# Editing an antibody Fv against putative regulatory protein SAMN05421659_106152 from Eubacteriales

Target: MTQLINIGFGNIVNSDKIVAIIAPDSAPAKRLVQNSKETGNVVDATQGRRTRAVIITDSAHVILSALLPETISGRYKGEDNE

Starting Fv, with heavy (H:) and light (L:) chains each numbered sequentially: VH: EVQLVESGGGLIQPGGSLRLSCVVSGFTFSDNLMSWIRQAPGKGLEWVSVILISGEIHYADSVKGRFTISRDSSQNTLYLQMNSLRAEDTAVYYCARLLGNRNAWGQGTLVTVSS VL: DIQMTQSPSPLSASVGDRVTITCQASQDVIEVLNWYQQKPGKAPKLLIHDVDILKAGVPSRFSGSGSGTDFTFTISSLQPEDIATYYCQQFHDDGITFGGGTKVEIK

Backbone model:
């Protein structure tokens, strides 16, 4: 099911295009962001705020968000309890 | 069924220590952000501490250096170690999962700090 | 820390009235702004998360709006069971802050 998810500052992502949402501080995440910068595939949606999430898309673009991964995840419909 | 049950509250003298426990059931503990929130009698809600899924921890300024949040995933338990307690720490302490539609709170445990 | 200023406090209204509560954040909270209801002797209950998303099972008379630093919670037609204290809450980045609360009473 397609959901449109606000990832901060009015930036909206199609949930069907998200492969993963990861924290920015791990070595793999840092390498991914750096490699994507070198290929021009980074979208910075932070407006200069601290990056808190790295959104990996199915098009090889990486989106940087100032929202925590938990926050973005919480905007999806929950399955644990209703 | 999601349940959060706080325990460990009681009467303690200023300068004393107390450890609160929150036993959770109905969800995978380590996949959720967990928080302690307190409410002094007749007053509003005050955030105390949070532990994120990543393990990153934050505290309110009023408790920094005195309180420690921790978790034991093998026992599905969140802890709050409270040291150097003061009269202004008197409150009902709630354990909560603060995650959008899956938000859930315990019933609270009363901590009274009095001579 | 982000400060949350909530008004009015308290608020008196009649059954059937439109009730409006506002919160102002000291900085942009990137719409991580929630609204809770608390009745005496009970734990808080989440009504609205991320500004305007109703939690499942919450009646449609409750709504939220706002952006940036200014947020509004509305009860379109106050019911007797809505007598409670209402809190806004932000959770962006480093910590969590609640507003001071608005006790809603019947005139």
């Amino acid at each position: 099911m397609t959901q449109l998810i606000n990832i901060g500052f009015g930036n909206i992502v199609n949930s069907d295009k998200i492969v993963a949402i990861i924290a920015p501080d791990s070595a793999p995440a840092k390498r991914l962001v750096q490699n994507s910068k070198e290929t021009g595939n980074v979208v910075d949606a932070t407006q200069g705020r601290r990056t808190r999430a790295v959104i990996i898309t199915d098009s090889a673009h990486v989106i940087l968000s100032a929202l925590l991964p938990e926050t973005i995840s919480g905007r999806y419909k929950g399955e644990d309890n209703e | 069924e999601v349940q959060l049950v706080e325990s460990g509250g009681g009467l303690i003298q200023p300068g004393g220590s107390l450890r609160l426990s929150c036993v959770v059931s109905g969800f995978t503990f380590s996949d959720n952000l967990m928080s302690w929130i307190r409410q002094a009698p007749g007053k509003g809600l005050e955030w105390v501490s949070v532990i994120l899924i990543s393990g990153e921890i934050h505290y309110a300024d009023s408790v920094k250096g005195r309180f420690t949040i921790s978790r034991d995933s093998s026992q599905n338990t969140l802890y709050l170690q409270m040291n150097s307690l003061r009269a202004e720490d008197t409150a009902v302490y709630y354990c909560a999962r603060l995650l959008g539609n899956r938000n859930a709170w315990g019933q609270g445990t009363l901590v009274t700090v009095s001579s | 820390d982000i400060q949350m200023t909530q008004s009015p406090s308290p608020l008196s209204a009649s059954v059937g009235d439109r009730v409006t509560i506002t919160c102002q954040a000291s900085q942009d909270v990137i719409e991580v702004l929630n609204w809770y209801q608390q009745k005496p002797g009970k734990a808080p209950k989440l009504l609205i998360h991320d500004v305007d998303i109703l939690k499942a099972g919450v009646p449609s008379r409750f709504s939220g709006s706002g952006s940036g630093t200014d947020f509004t919670f509305t009860i379109s037609s106050l019911q007797p069971e809505d007598i409670a204290t209402y809190y806004c809450q932000q959770f962006h980045d480093d910590g969590i802050t609640f507003g001071g609360g608005t006790k809603v009473e019947i005139k």

Every structure and binding outcome here is a prediction from a modeled interface, not a measurement.

## Trial 1: H:p.Ile53Val + L:p.Ala56Ser

In this variant, predicted recognition of the target is intact, and the starting design remains the baseline. Valine, one carbon smaller, keeps both the packing and the backbone hydrogen bond that H:Ile53 makes with target Glu70. L:56 has no steady contact either way. A new salt bridge between H:Arg97 and target Asp80 brings no clear gain.

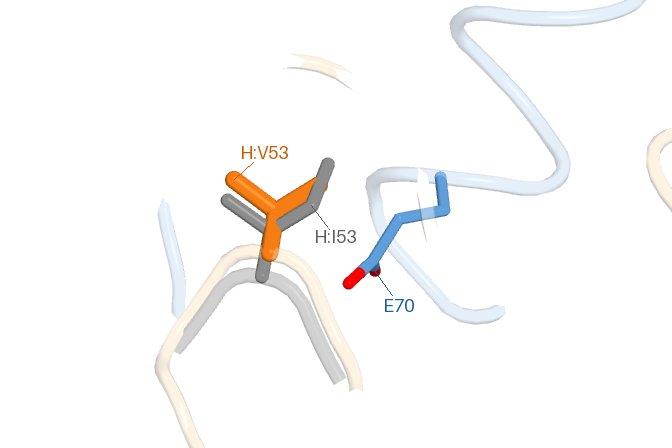
H:p.Ile53Val beside target Glu70, with the old side chain gray, the new one orange and target residues blue. Here and below, any dashes link polar atoms that lie close in one sampled model; the text follows the consensus of the predictions, so the two can differ.

## Trial 2: H:p.Leu52Ser + L:p.Glu31Lys

Following these edits, the modeled complex is far less stable, so the baseline stands. H:Leu52 rests against target Leu68, while L:Glu31 grazes target Asn6 and Arg75. The variant cannot be placed reliably, but lost hydrophobic surface or a lysine near that arginine could be responsible.

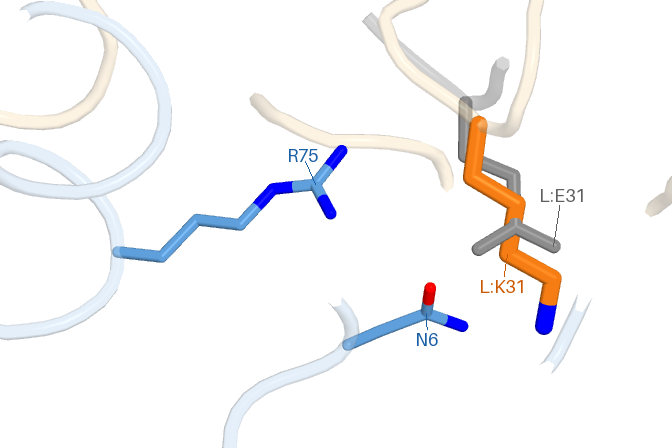
L:p.Glu31Lys with target Asn6 and Arg75.

## Trial 3: H:p.Leu52Arg + L:p.His92Leu

With this pair, the binder is predicted to hold the target more firmly, and it becomes the baseline. In CDR-H2, H:Arg52 keeps the contact with target Leu68 and adds a salt bridge to target Glu70, which plausibly outweighs the like charge of target Arg52 nearby. In CDR-L3, L:92 trades packing against target Ala66 for light contact with target Arg49, Leu67 and Leu68. H:Arg97 gains a bridge to target Asp80, while L:Asp94 loses one to target Arg50.

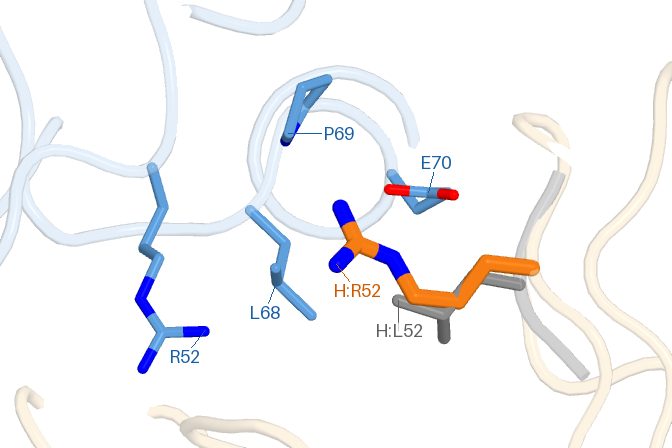
H:p.Leu52Arg with target Arg52, Leu68, Pro69 and Glu70.

## Trial 4: L:p.Asp28Arg + L:p.Leu92Ile

With these edits in place, the target is predicted to be engaged worse than by the baseline, which stays. L:Asp28 only brushes target Phe9 and Arg49, whereas L:Arg28 lies against Phe9 and hydrogen-bonds to target Gln47 and, through backbone, Arg49. L:Ile92 loses touch with target Leu67 and Leu68, and L:Ile30 and L:Val32 lose packing against target Gly8 and Thr71. These losses, or added positive charge near target Arg49, may outweigh the new bonds.

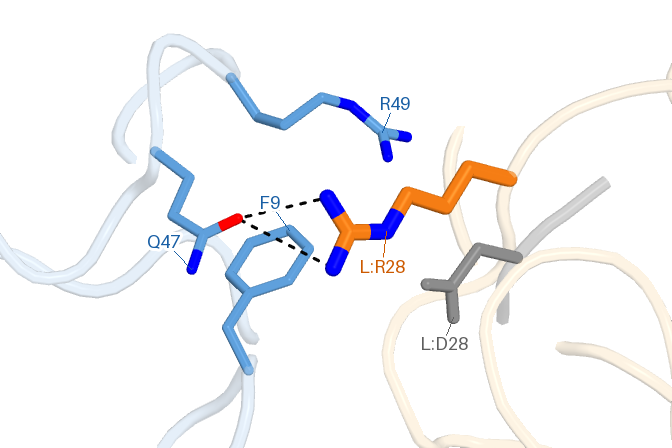
L:p.Asp28Arg with target Phe9, Gln47 and Arg49.

## Trial 5: H:p.Arg52Leu + L:p.Leu92Asp

Relative to the baseline, this pair makes the predicted interaction weaker, and it is dropped. H:Leu52 still meets target Leu68 but cannot form the salt bridge to target Glu70. L:Asp92 merely skims target Arg49, forming no bridge and leaving the two target leucines. Either change could matter.

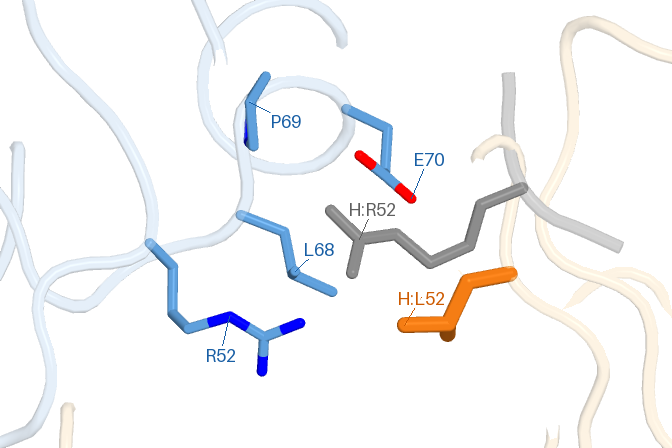
H:p.Arg52Leu with target Arg52, Leu68, Pro69 and Glu70.

## Trial 6: H:p.Gly26Arg + H:p.Phe27Met

In this variant, predicted recognition is better, and both edits join the baseline. Neither original CDR-H1 residue contacts the target steadily, nor does H:Met27. H:Arg26 just reaches target Glu82, and H:Asn101 gains a backbone-to-backbone hydrogen bond with target Gly74. Attraction to the target's acidic tail may help, though such sparse contacts explain little.

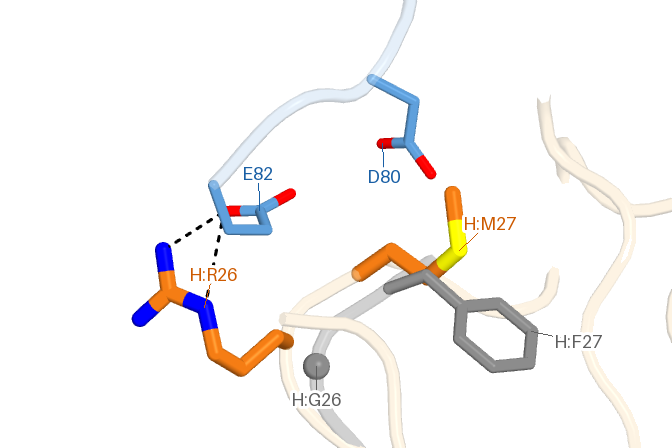
H:p.Gly26Arg + H:p.Phe27Met with target Asp80 and Glu82.

## Trial 7: H:p.Arg52Lys + L:p.Leu92Phe

Following these edits, the computed complex is far less stable, and neither is kept. No trustworthy arrangement emerges. Lysine preserves the charge but lacks the broad guanidinium group that H:Arg52 offers target Glu70. Phenylalanine may also be too bulky where L:Leu92 sits near target Arg49, Leu67 and Leu68.

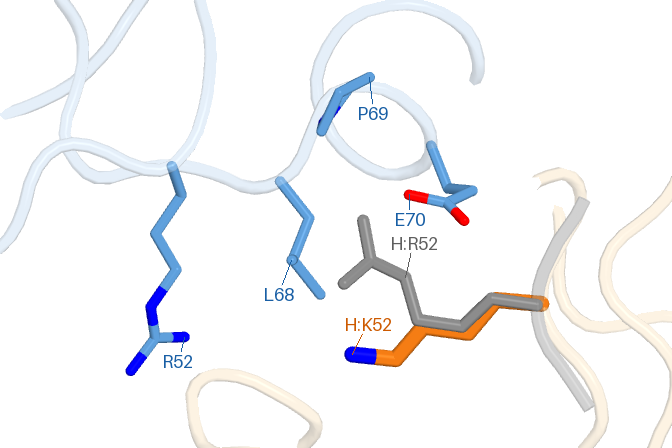
H:p.Arg52Lys with target Arg52, Leu68, Pro69 and Glu70.

## Trial 8: H:p.Arg52Val + L:p.Glu31Gly

With this pair, the binder is expected to hold the target far less firmly, so the baseline is unchanged. Short, neutral H:Val52 scarcely reaches target Glu70, giving up the salt bridge and the packing against target Leu68. H:Asn101 also loses its bond to target Gly74. A backbone hydrogen bond from L:Gly31 to target Arg75 and a restored bridge from L:Asp94 to target Arg50 apparently cannot compensate.

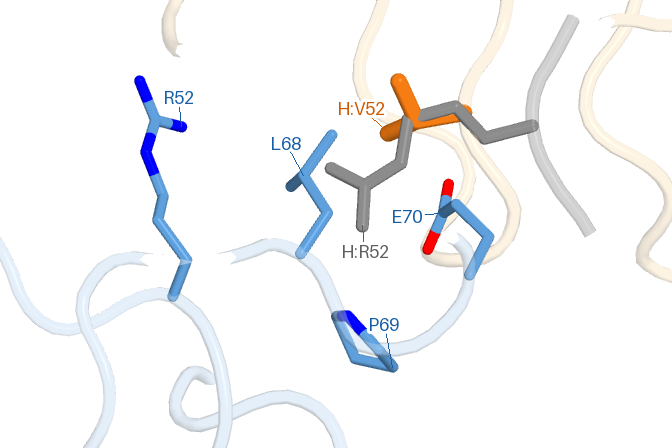
H:p.Arg52Val with target Arg52, Leu68, Pro69 and Glu70.

## Trial 9: H:p.Leu99Asn + L:p.Asp50Ser

With these edits in place, modeled engagement is worse than with the baseline, and they are set aside. In CDR-H3, H:Leu99 lies against target Glu70, but polar H:Asn99 only grazes it and target Ser73 and Gly74. In CDR-L2, serine replaces the packing and salt bridge of L:Asp50 with a hydrogen bond to target Arg75. Both edits thus loosen contact with the same helix, and L:Asp94 loses a bridge to target Arg52.

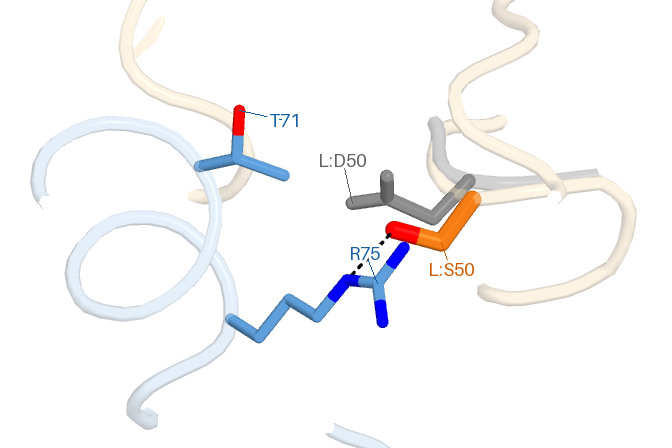
L:p.Asp50Ser with target Thr71 and Arg75.

## Trial 10: H:p.Arg97Tyr + L:p.Leu92Phe

Relative to the baseline, this pair makes the predicted interaction far weaker, and it is discarded. H:Tyr97 loses the salt bridge to target Asp80 and finds no steady partner. L:Phe92 only brushes target Arg49, Arg52 and Ala66. The H:Asn101 bond to target Gly74 disappears, although L:Asp94 regains target Arg50. Both variants carrying L:Phe92 fare badly, but each also removes a heavy-chain arginine, so the cause is unresolved.

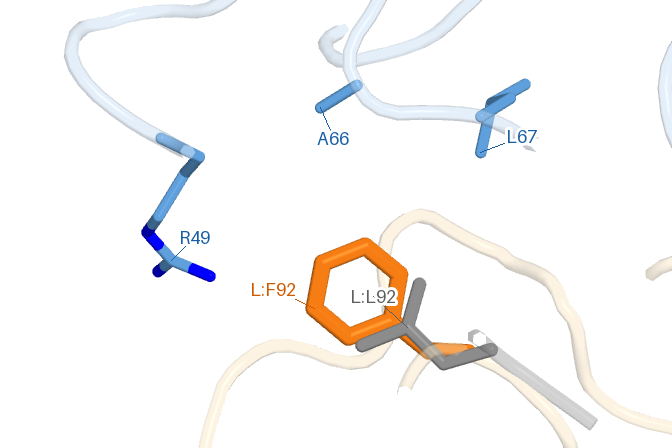
L:p.Leu92Phe with target Arg49, Ala66 and Leu67.

## Trial 11: H:p.Arg26Ala + L:p.Ile30Tyr

In this variant, predicted recognition is far poorer, and the baseline holds. H:Arg26 has only a glancing contact with target Glu82 to lose, whereas L:Ile30 in CDR-L1 nestles against target Gly8, Phe9 and Leu67. Tyrosine may overfill that site, though the modeled placement is too uncertain to show it.

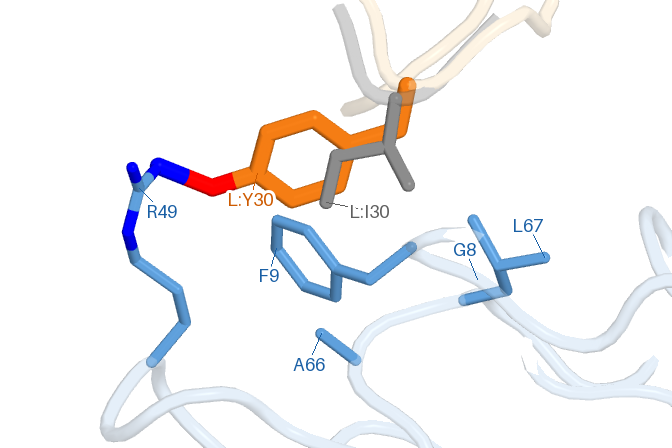
L:p.Ile30Tyr with target Gly8, Phe9, Arg49, Ala66 and Leu67.

## Trial 12: H:p.Arg26Leu + H:p.Arg102Ile

Following these edits, the modeled complex is less stable, and the baseline is retained. The arginines' contacts with target Glu82 and Asp80 vanish, suggesting that this acidic tail suits positive side chains better than hydrophobic ones. The binder also shifts: H:Ile53 loses its hydrogen bond and H:Leu99 its packing with target Glu70, while L:Gln27 and L:Asp28 gain hydrogen bonds to target Arg49.

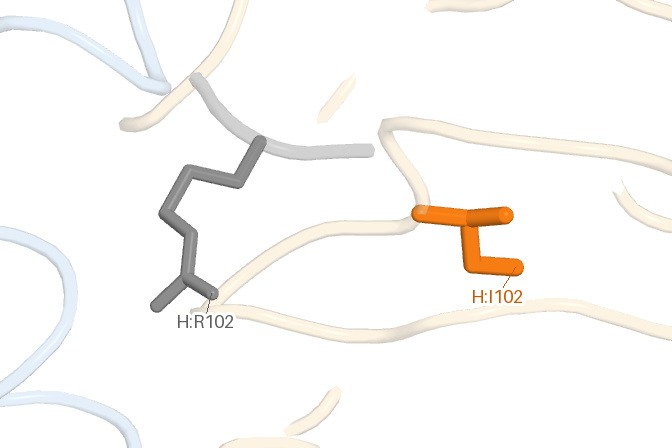
H:p.Arg102Ile with the old binder laid onto the new pose and no target residue close enough to draw.

## Trial 13: L:p.Ile30Gly + L:p.Asp94Ser

With this pair, the binder is predicted to hold the target far less firmly, and it is not adopted. Lacking a side chain, L:Gly30 only skims target Gly8, Phe9 and Leu67, probably leaving a hydrophobic patch poorly covered. L:94 and neighboring L:Asp93 both lose salt bridges to target Arg52, and H:Arg102 loses its packing against target Asp80. New contacts from L:Gln27 and L:Asp28 around target Arg49 and Phe9 do not make up the difference.

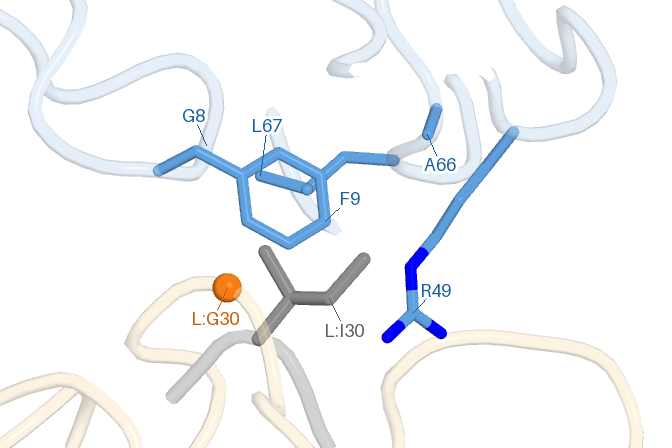
L:p.Ile30Gly with target Gly8, Phe9, Arg49, Ala66 and Leu67.

## Trial 14: H:p.Gly100Val + L:p.Phe91Gly

With these edits in place, the target is predicted to be engaged about as well as by the baseline, which stays. L:91 gives up its aromatic packing against target Leu68, and H:100 grazes target Gly74 with either residue. H:Asn101 rearranges its contacts with Gly74 and gains a backbone bond to target Asp80. Either the ring is dispensable or these gains offset its loss.

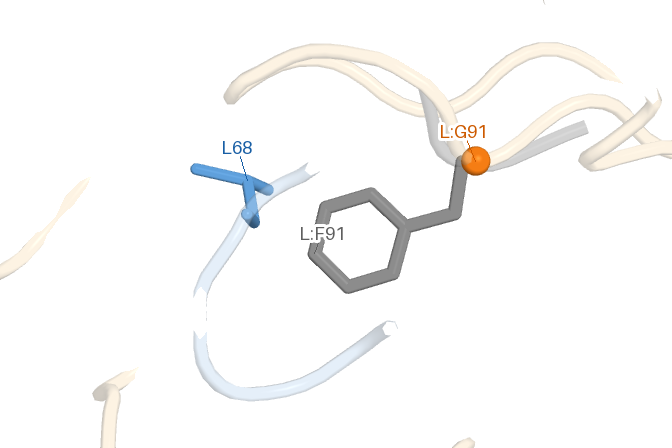
L:p.Phe91Gly with target Leu68.

## Trial 15: H:p.Met27His + L:p.Asp50Trp

Relative to the baseline, this pair makes the computed interaction far weaker, and it is left behind. The variant has no dependable modeled position on the target. H:Met27 makes no steady contact, so suspicion falls on tryptophan, which cannot keep the L:Asp50 salt bridge to target Arg75 and may crowd the site.

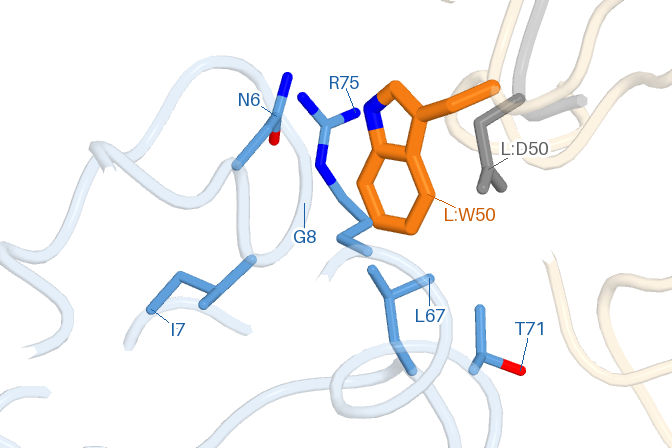
L:p.Asp50Trp with target Asn6, Ile7, Gly8, Leu67, Thr71 and Arg75.

## Trial 16: H:p.Asn101Pro + L:p.Asp94Ser

In this variant, predicted recognition is far better, and it becomes the baseline. H:101 exchanges its backbone bond to target Gly74 for packing against target Gly74, Gly78 and Glu79. Glycines leave room for a ring to approach closely, and proline may also stiffen CDR-H3. H:Arg102 trades packing against target Asp80 for packing against target Lys77 and a hydrogen bond to the Gly78 backbone, while framework H:Val2 meets Asp80.

L:Ser94 loses the bridge to target Arg52 and just reaches target Leu68. Since this edit also occurs in the much poorer trial 13 variant, proline is the likelier source of the gain, though it is never tested alone.

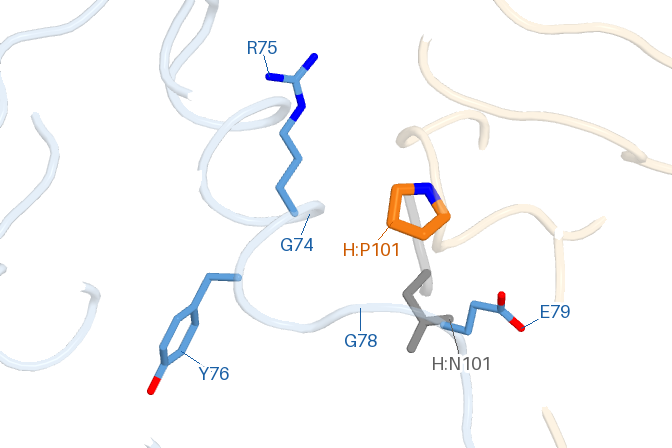
H:p.Asn101Pro with target Gly74, Arg75, Tyr76, Gly78 and Glu79.

## The resulting design

The best design overall combines the edits of trials 3, 6 and 16. It is predicted to bind far better than the start, with a confidently modeled interface.

Final Fv: VH: EVQLVESGGGLIQPGGSLRLSCVVSRMTFSDNLMSWIRQAPGKGLEWVSVIRISGEIHYADSVKGRFTISRDSSQNTLYLQMNSLRAEDTAVYYCARLLGPRNAWGQGTLVTVSS VL: DIQMTQSPSPLSASVGDRVTITCQASQDVIEVLNWYQQKPGKAPKLLIHDVDILKAGVPSRFSGSGSGTDFTFTISSLQPEDIATYYCQQFLDSGITFGGGTKVEIK

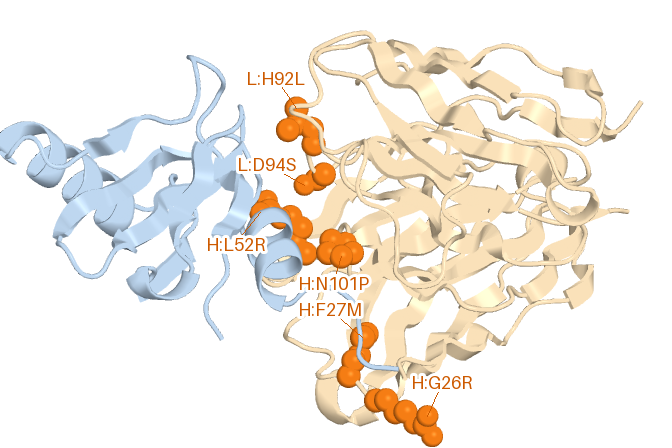
The whole final complex, with the target pale blue, the binder pale orange and side chains that differ from the start as orange spheres.

## What this target wants from a binder

Because edits come in pairs, preferences at single positions are inferences. Along the target's helix, the predictions favor arginine at H:52 bridging to Glu70, aliphatic support from H:Leu33, H:Ile53 and H:Leu99, and aspartate at L:50 opposite Arg75. Where the helix ends, they favor proline at H:101 against target Gly74 and Gly78.

The acidic tail appears to suit positive partners: H:Arg97 and H:Arg102 for target Asp80, L:Lys55 for target Glu82, and perhaps H:Arg26. On the light-chain side, the predictions favor a medium aliphatic residue at L:30 against target Gly8, Phe9 and Leu67, leucine at L:92, and L:Asp93 facing target Arg50 and Arg52. The charge at L:94 appears dispensable.

The predictions argue against replacing H:Arg52, even with lysine, removing the arginines that face the tail, neutralizing L:Asp50 or stripping L:30 to glycine. Large aromatics at L:30, L:50 and L:92 appear only in variants predicted to bind far worse.